# Reading a minibinder's interface with a bacterial mRNA interferase

The starting design is a 75-residue minibinder that lays two helices against its target, a bacterial mRNA interferase.

Target sequence: MLRGQIWLYRADPTVGDEIGKTRPCVIVSNDEIGVLRLKVVVPITGWSDVFAKIPWMVRIEPTSENGLSKLSVADGFQVRSVSEQRLIKQVGTVSEETIQELGLALAVVLNI

Starting design: SENERRARELMETAREHLRFIQRMEREAEPDEEFEHNMIASISGYIFQLLREAARLLGIPGGNAAAQRLYPIIEQ

Predicted structure:
Amino acid sequence: MLRGQIWLYRADPTVGDEIGKTRPCVIVSNDEIGVLRLKVVVPITGWSDVFAKIPWMVRIEPTSENGLSKLSVADGFQVRSVSEQRLIKQVGTVSEETIQELGLALAVVLNI
Amino acid sequence: SENERRARELMETAREHLRFIQRMEREAEPDEEFEHNMIASISGYIFQLLREAARLLGIPGGNAAAQRLYPIIEQ
């Protein structure tokens, strides 16, 4: 589990014993931070043209390398820590350009 | 004026975002945290656009001015 990888993760716990909803996310946490059981991730959903002007939304076009099936967006405002146990399956890896755009989006969210 | 043109563009953008989150709100289940968080954050972006539109139109009051513009984009 490395920075820039896209993983399916369990986004929300379900009530009772139901299988939770899954969603793709990008790992953005620093790989050099020790032995942690946590990752910092940015969730991904389907693209809408309204996202184009929102400064914390990062457009991701589908590629063979990133494993996405459709035009998507990473929602930087919903950056969160998740247990590694919630990360189910690697889907792919985003480009270096997308990683840089995610950094800029997070800088907007965090005012840094 | 240029300020009026820019304010109109911001209000149209805000209207587009309002219609988008209204659709999300109708479609999202109550326990879908991601969708509700997105509705909340885009609502904040809408108010940011309306505050800037109000500033360009010379309407004082920051958030209060944005609230006075909100009914206009609901139409």

Every structure and binding outcome here is predicted by a model, not measured.

The binder's first helix rests His17 and Phe20 on the target's patch around Val50. Its second helix sets Phe34 among target Arg23, Pro43, Thr45, Asp75 and Gln78, then Met38, Ile42 and Tyr45 along a largely nonpolar stretch from target Phe51 to Met57. Binder Glu32, Glu33 and Glu35 form salt bridges with target Lys21, Arg80 and Arg23, respectively.

Each step makes substitutions in the incumbent, the best binder so far, and is compared with it.

## Phe34→Tyr + Asn37→Asp

What follows from adding a hydroxyl at 34 and a negative charge at 37?

Prediction: Affinity decreases sharply, and the pair is dropped. Both original residues hydrogen-bond to target Gln78, Phe34 through a backbone contact. The variant cannot be placed reliably, so neither its contacts nor the responsible substitution can be identified.

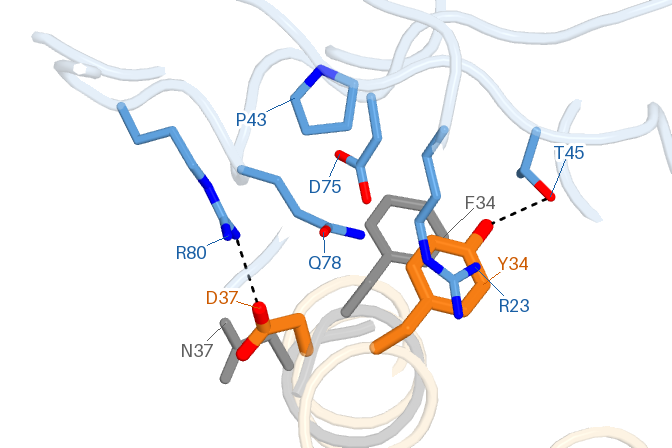
Phe34→Tyr + Asn37→Asp near target Arg23, Pro43 and Gln78, with old side chains gray, new ones orange and target residues blue. Only one of the repeated predictions is pictured each time, with dashes for its possible hydrogen bonds; the text follows the consensus of the predictions, so the two can differ.

## Phe20→Glu

How does an acid fare in place of this aromatic ring?

Prediction: A large decrease in affinity rules it out. Phe20 covers target Ser48, Val50 and Phe51, whereas glutamate reaches only Val50. A charged group is probably a poor cover for this mostly nonpolar patch.

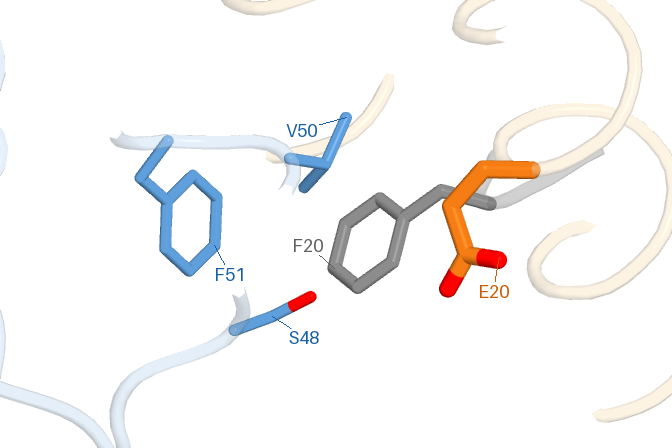
Phe20→Glu beside target Ser48, Val50 and Phe51.

## Glu12→Arg

Does reversing this charge on the first helix matter?

Prediction: Affinity is essentially unchanged, and Glu12 stays. Neither side chain keeps up any contact with the target, which likely explains the indifference.

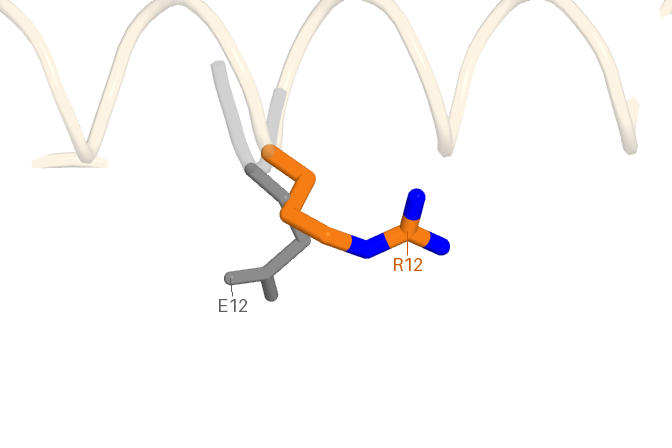
Glu12→Arg, with no target residue close enough to draw.

## Glu33→Lys + Phe34→Thr

What happens with a reversed charge beside a smaller side chain?

Prediction: Affinity decreases steeply, so the incumbent stands. The model finds no dependable binding arrangement. Lysine cannot replace Glu33's salt bridge to target Arg80, and threonine offers far less surface than Phe34; either could be responsible.

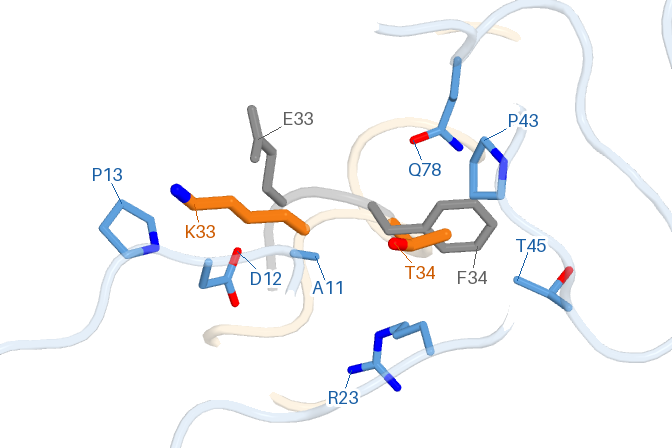
Glu33→Lys + Phe34→Thr near target Asp12, Arg23, Pro43 and Gln78.

## Asp31→Asn

What does neutralizing this loop residue do?

Prediction: Affinity holds about level, and the substitution is not adopted. Asp31 only grazes target Asp12, and asparagine finds no lasting partner, so little seems to depend on this charge.

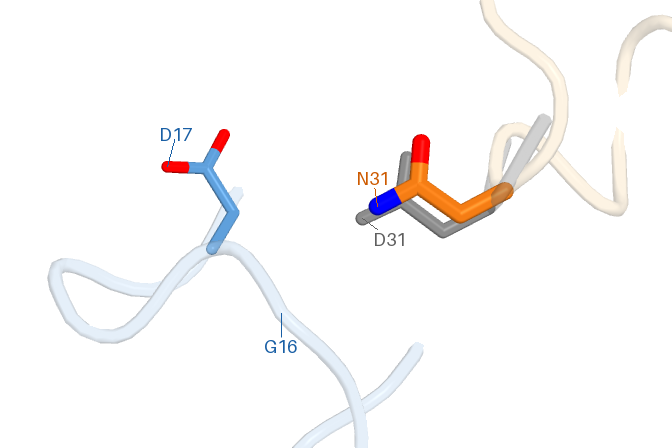
Asp31→Asn near target Gly16 and Asp17.

## Asp31→Phe + Phe34→Glu

Can the ring and the acidic charge trade places?

Prediction: Affinity decreases greatly, and both are discarded. Phe31 makes no stable contact. Glu34 forms salt bridges with target Arg23 and Arg80 and a hydrogen bond to Tyr9, but gives up the ring's packing against Pro43, Thr45, Asp75 and Gln78. The new polar bonds apparently cannot repay that loss, though the substitution at 31 may contribute.

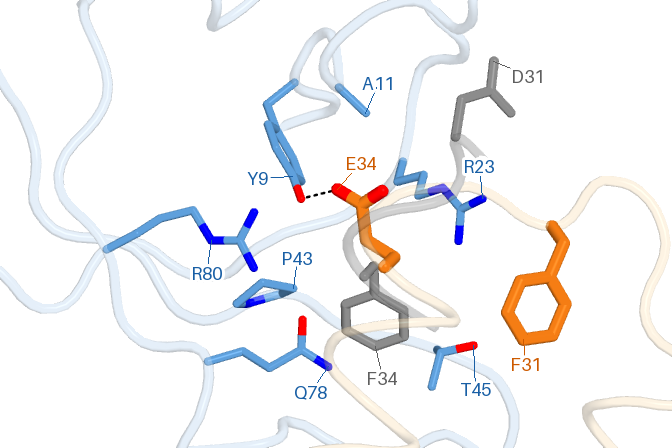
Asp31→Phe + Phe34→Glu, with target Tyr9, Arg23, Gln78 and Arg80.

## Glu33→Asn + Glu35→Asp

What if both glutamates are shortened and one loses its charge?

Prediction: The incumbent remains, as affinity decreases markedly. Their salt bridges to target Arg80 and Arg23 disappear, as do the hydrogen bonds from binder Phe34 and Asn37 to target Gln78. Asp35 keeps its charge but no partner, suggesting that reach matters.

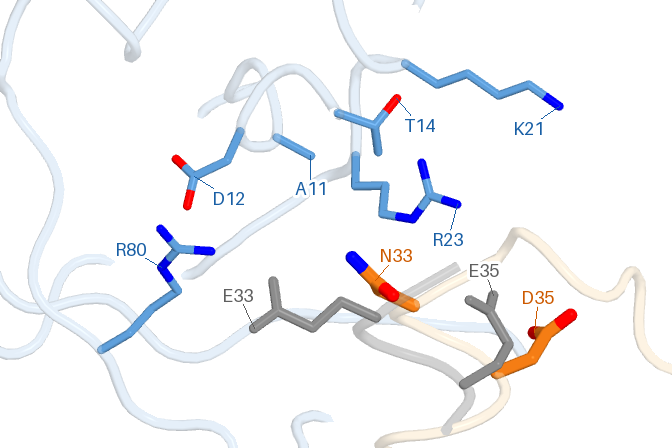
Glu33→Asn + Glu35→Asp near target Thr14, Arg23 and Arg80.

## Asp31→Lys + Tyr45→Phe

What comes of a positive loop residue and one less hydroxyl?

Prediction: Affinity increases, and this variant becomes the incumbent. Lys31 has no persistent target contact. Phe45 gives up tyrosine's hydrogen bond to the backbone of target Lys53, but packs against that residue as well as Ile54, Pro55 and Trp56. A plain ring may suit this surface better, although neither substitution is tested alone.

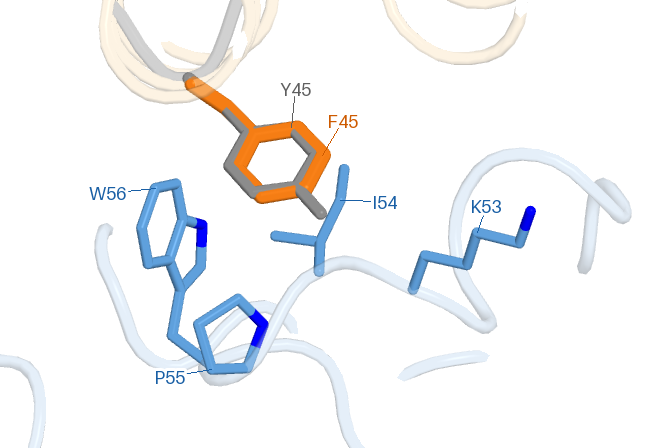
Tyr45→Phe against target Lys53, Ile54, Pro55 and Trp56.

## His17→Leu

How does an aliphatic side chain compare with a polar ring?

Prediction: Affinity increases, so Leu17 joins Lys31 and Phe45 in the incumbent. Leucine keeps histidine's packing on target Val50 and Ile54 without its hydrogen bond to the Val50 backbone. Binder Thr13 also shifts from hydrogen bonding to packing with target Lys53. A hydrophobic match seems worth more here than those bonds.

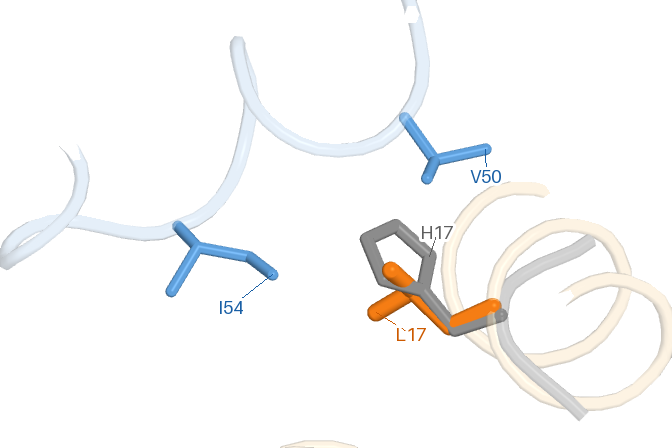
His17→Leu beside target Val50 and Ile54.

## Phe20→Asp + Met38→His

What is the effect of making both positions more polar?

Prediction: Affinity decreases drastically, and neither is kept. No trustworthy pose emerges. In the incumbent, both residues lie against target Phe51, and Met38 also meets Met57. Lost nonpolar packing is a plausible cause, but the blame cannot be divided.

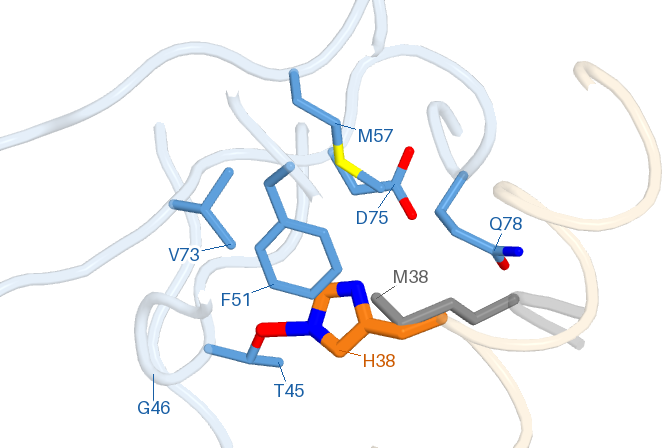
Met38→His near target Phe51, Met57 and Asp75.

## Glu32→Arg + Phe45→Val

How does the binder respond to a charge reversal and a smaller hydrophobe?

Prediction: Affinity decreases, leaving the incumbent in place. Arg32 puts a positive charge beside target Lys21, where glutamate formed a salt bridge. Val45 touches only target Trp56, abandoning Lys53, Ile54 and Pro55. Both repulsion and lost packing could contribute.

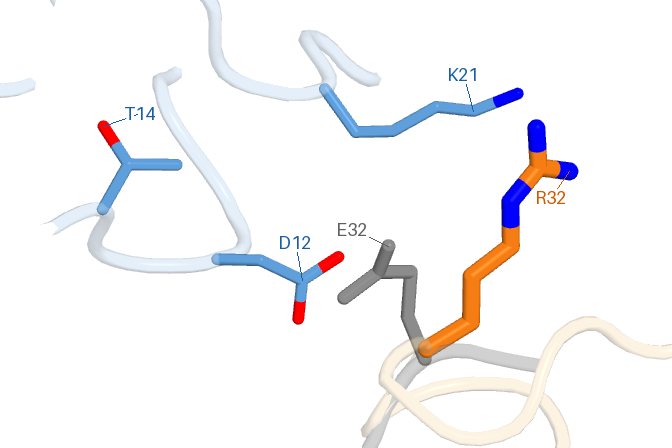
Glu32→Arg near target Asp12, Thr14 and Lys21.

## Glu35→Lys + Phe45→Val

And if the same valine accompanies a charge reversal at 35?

Prediction: This time affinity decreases heavily, and the pair is set aside. Val45 again reaches only target Trp56, while Lys35 loses the salt bridge to target Arg23. Since the valine is shared with the previous step, the deeper drop suggests that reversing the charge costs more at 35 than at 32.

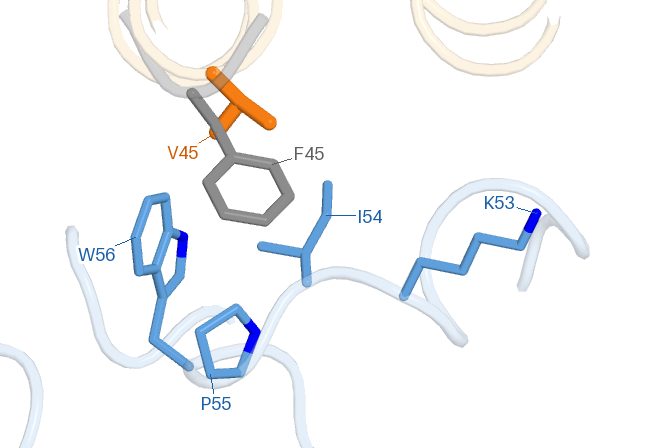
Phe45→Val beside target Lys53, Ile54, Pro55 and Trp56.

## Glu16→Lys + Phe20→Gln

What about a neutral amide at 20, with lysine a turn away?

Prediction: Affinity decreases, and the incumbent is retained. Position 16 just brushes target Val50 with either side chain. Gln20 keeps Val50 but loses target Ser48 and Phe51, as glutamate did, making the missing ring the likelier cause.

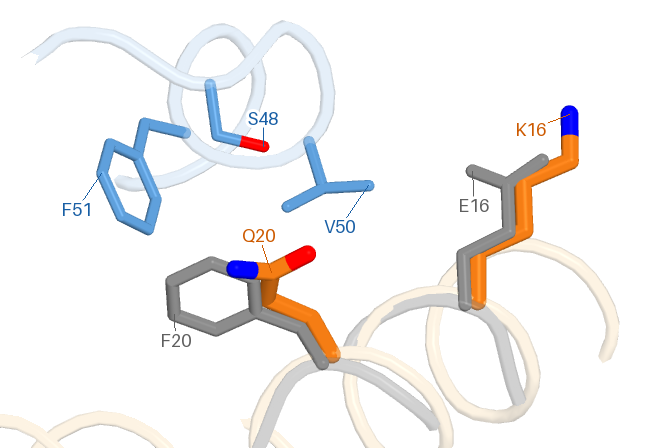
Glu16→Lys + Phe20→Gln near target Ser48, Val50 and Phe51.

## Glu16→Ala

Does trimming this side chain to a methyl group register?

Prediction: There is no appreciable change in affinity, and Glu16 remains. Alanine skims target Val50 much as glutamate does, consistent with a position at the interface's margin.

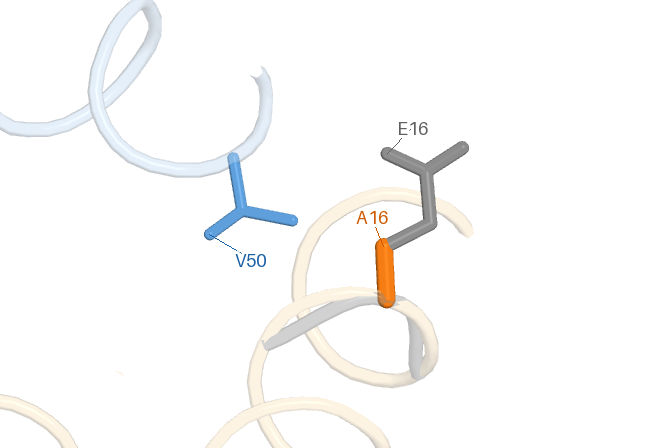
Glu16→Ala beside target Val50.

## Leu17→Arg

How does a long, charged hydrogen-bond donor perform here?

Prediction: Affinity decreases substantially, so leucine stays. Arginine bonds to the backbone of target Val50 and Ala52 but leaves Ile54, and binder Phe20 loses target Phe51. As with histidine, backbone hydrogen bonds seem less valuable here than a nonpolar fit.

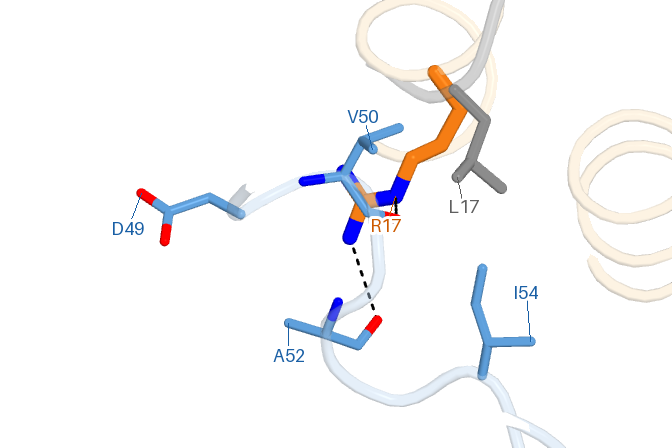
Leu17→Arg among target Asp49, Val50, Ala52 and Ile54.

## Glu32→Gln

What changes when this acid becomes an amide?

Prediction: Affinity stays much the same, and Glu32 is retained. Glutamine still lies against target Lys21 without the salt bridge, implying that this charge pair adds little.

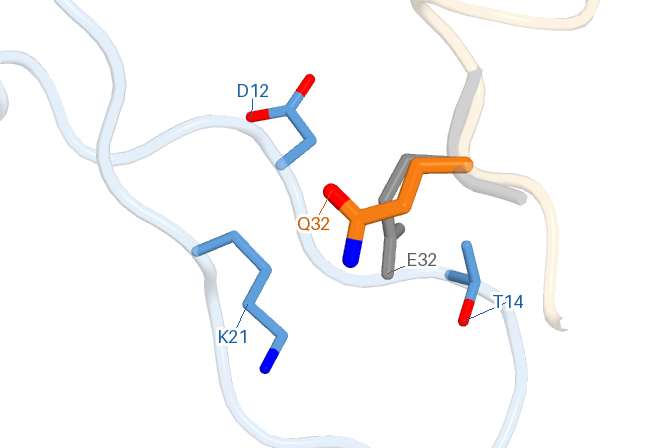
Glu32→Gln near target Asp12, Thr14 and Lys21.

## Met38→Phe

What does a bulkier hydrophobe do at this position?

Prediction: A major decrease in affinity keeps methionine in place. Phenylalanine retains target Phe51 and Met57 and adds Thr45 and Asp75, while binder Asn37 loses its hydrogen bond to target Gln78. The contacts do not fully explain the drop; a rigid ring may fit poorly where methionine can flex.

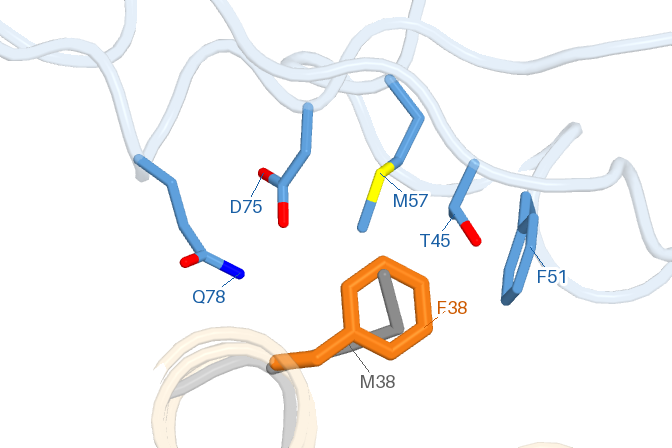
Met38→Phe among target Thr45, Phe51, Met57, Asp75 and Gln78.

## The final design

The best design overall carries His17→Leu + Asp31→Lys + Tyr45→Phe. Its predicted affinity is far higher than that of the start, and its interface is modelled with confidence.

Final design: SENERRARELMETARELLRFIQRMEREAEPKEEFEHNMIASISGFIFQLLREAARLLGIPGGNAAAQRLYPIIEQ

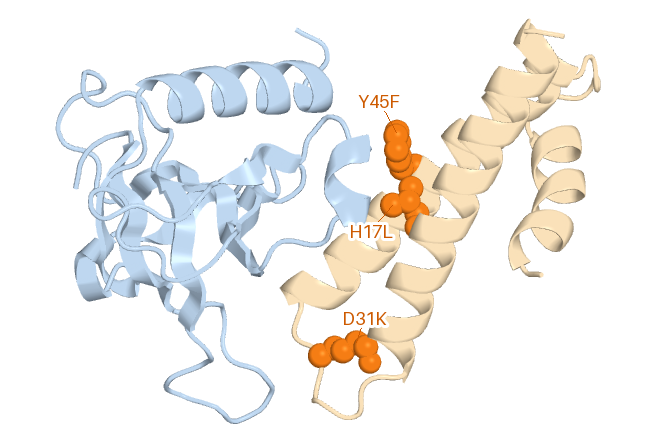
The final complex, with the target pale blue, the binder pale orange and side chains that differ from the start as orange spheres.

## What does this target want from a binder?

The predictions favor nonpolar cover from target Val50 to Met57: binder Leu17 on Val50 and Ile54, Phe20 on Val50 and Phe51, flexible Met38 on Phe51 and Met57, and Phe45 along Lys53 to Trp56. Leucine's benefit is shown alone, whereas Phe45's is shared with Lys31.

They also favor keeping binder Phe34 and Asn37 against target Gln78, and Glu35 within reach of target Arg23, although these positions change only in paired substitutions. Binder positions 12, 16, 31 and 32 tolerate the single substitutions tried.

The changes to avoid, by these predictions, are charged or polar side chains at binder positions 17 and 20, a phenyl ring at 38, and probably a small residue at 45 or any replacement of Phe34. Extra hydrogen bonds and salt bridges do not appear to make up for lost packing.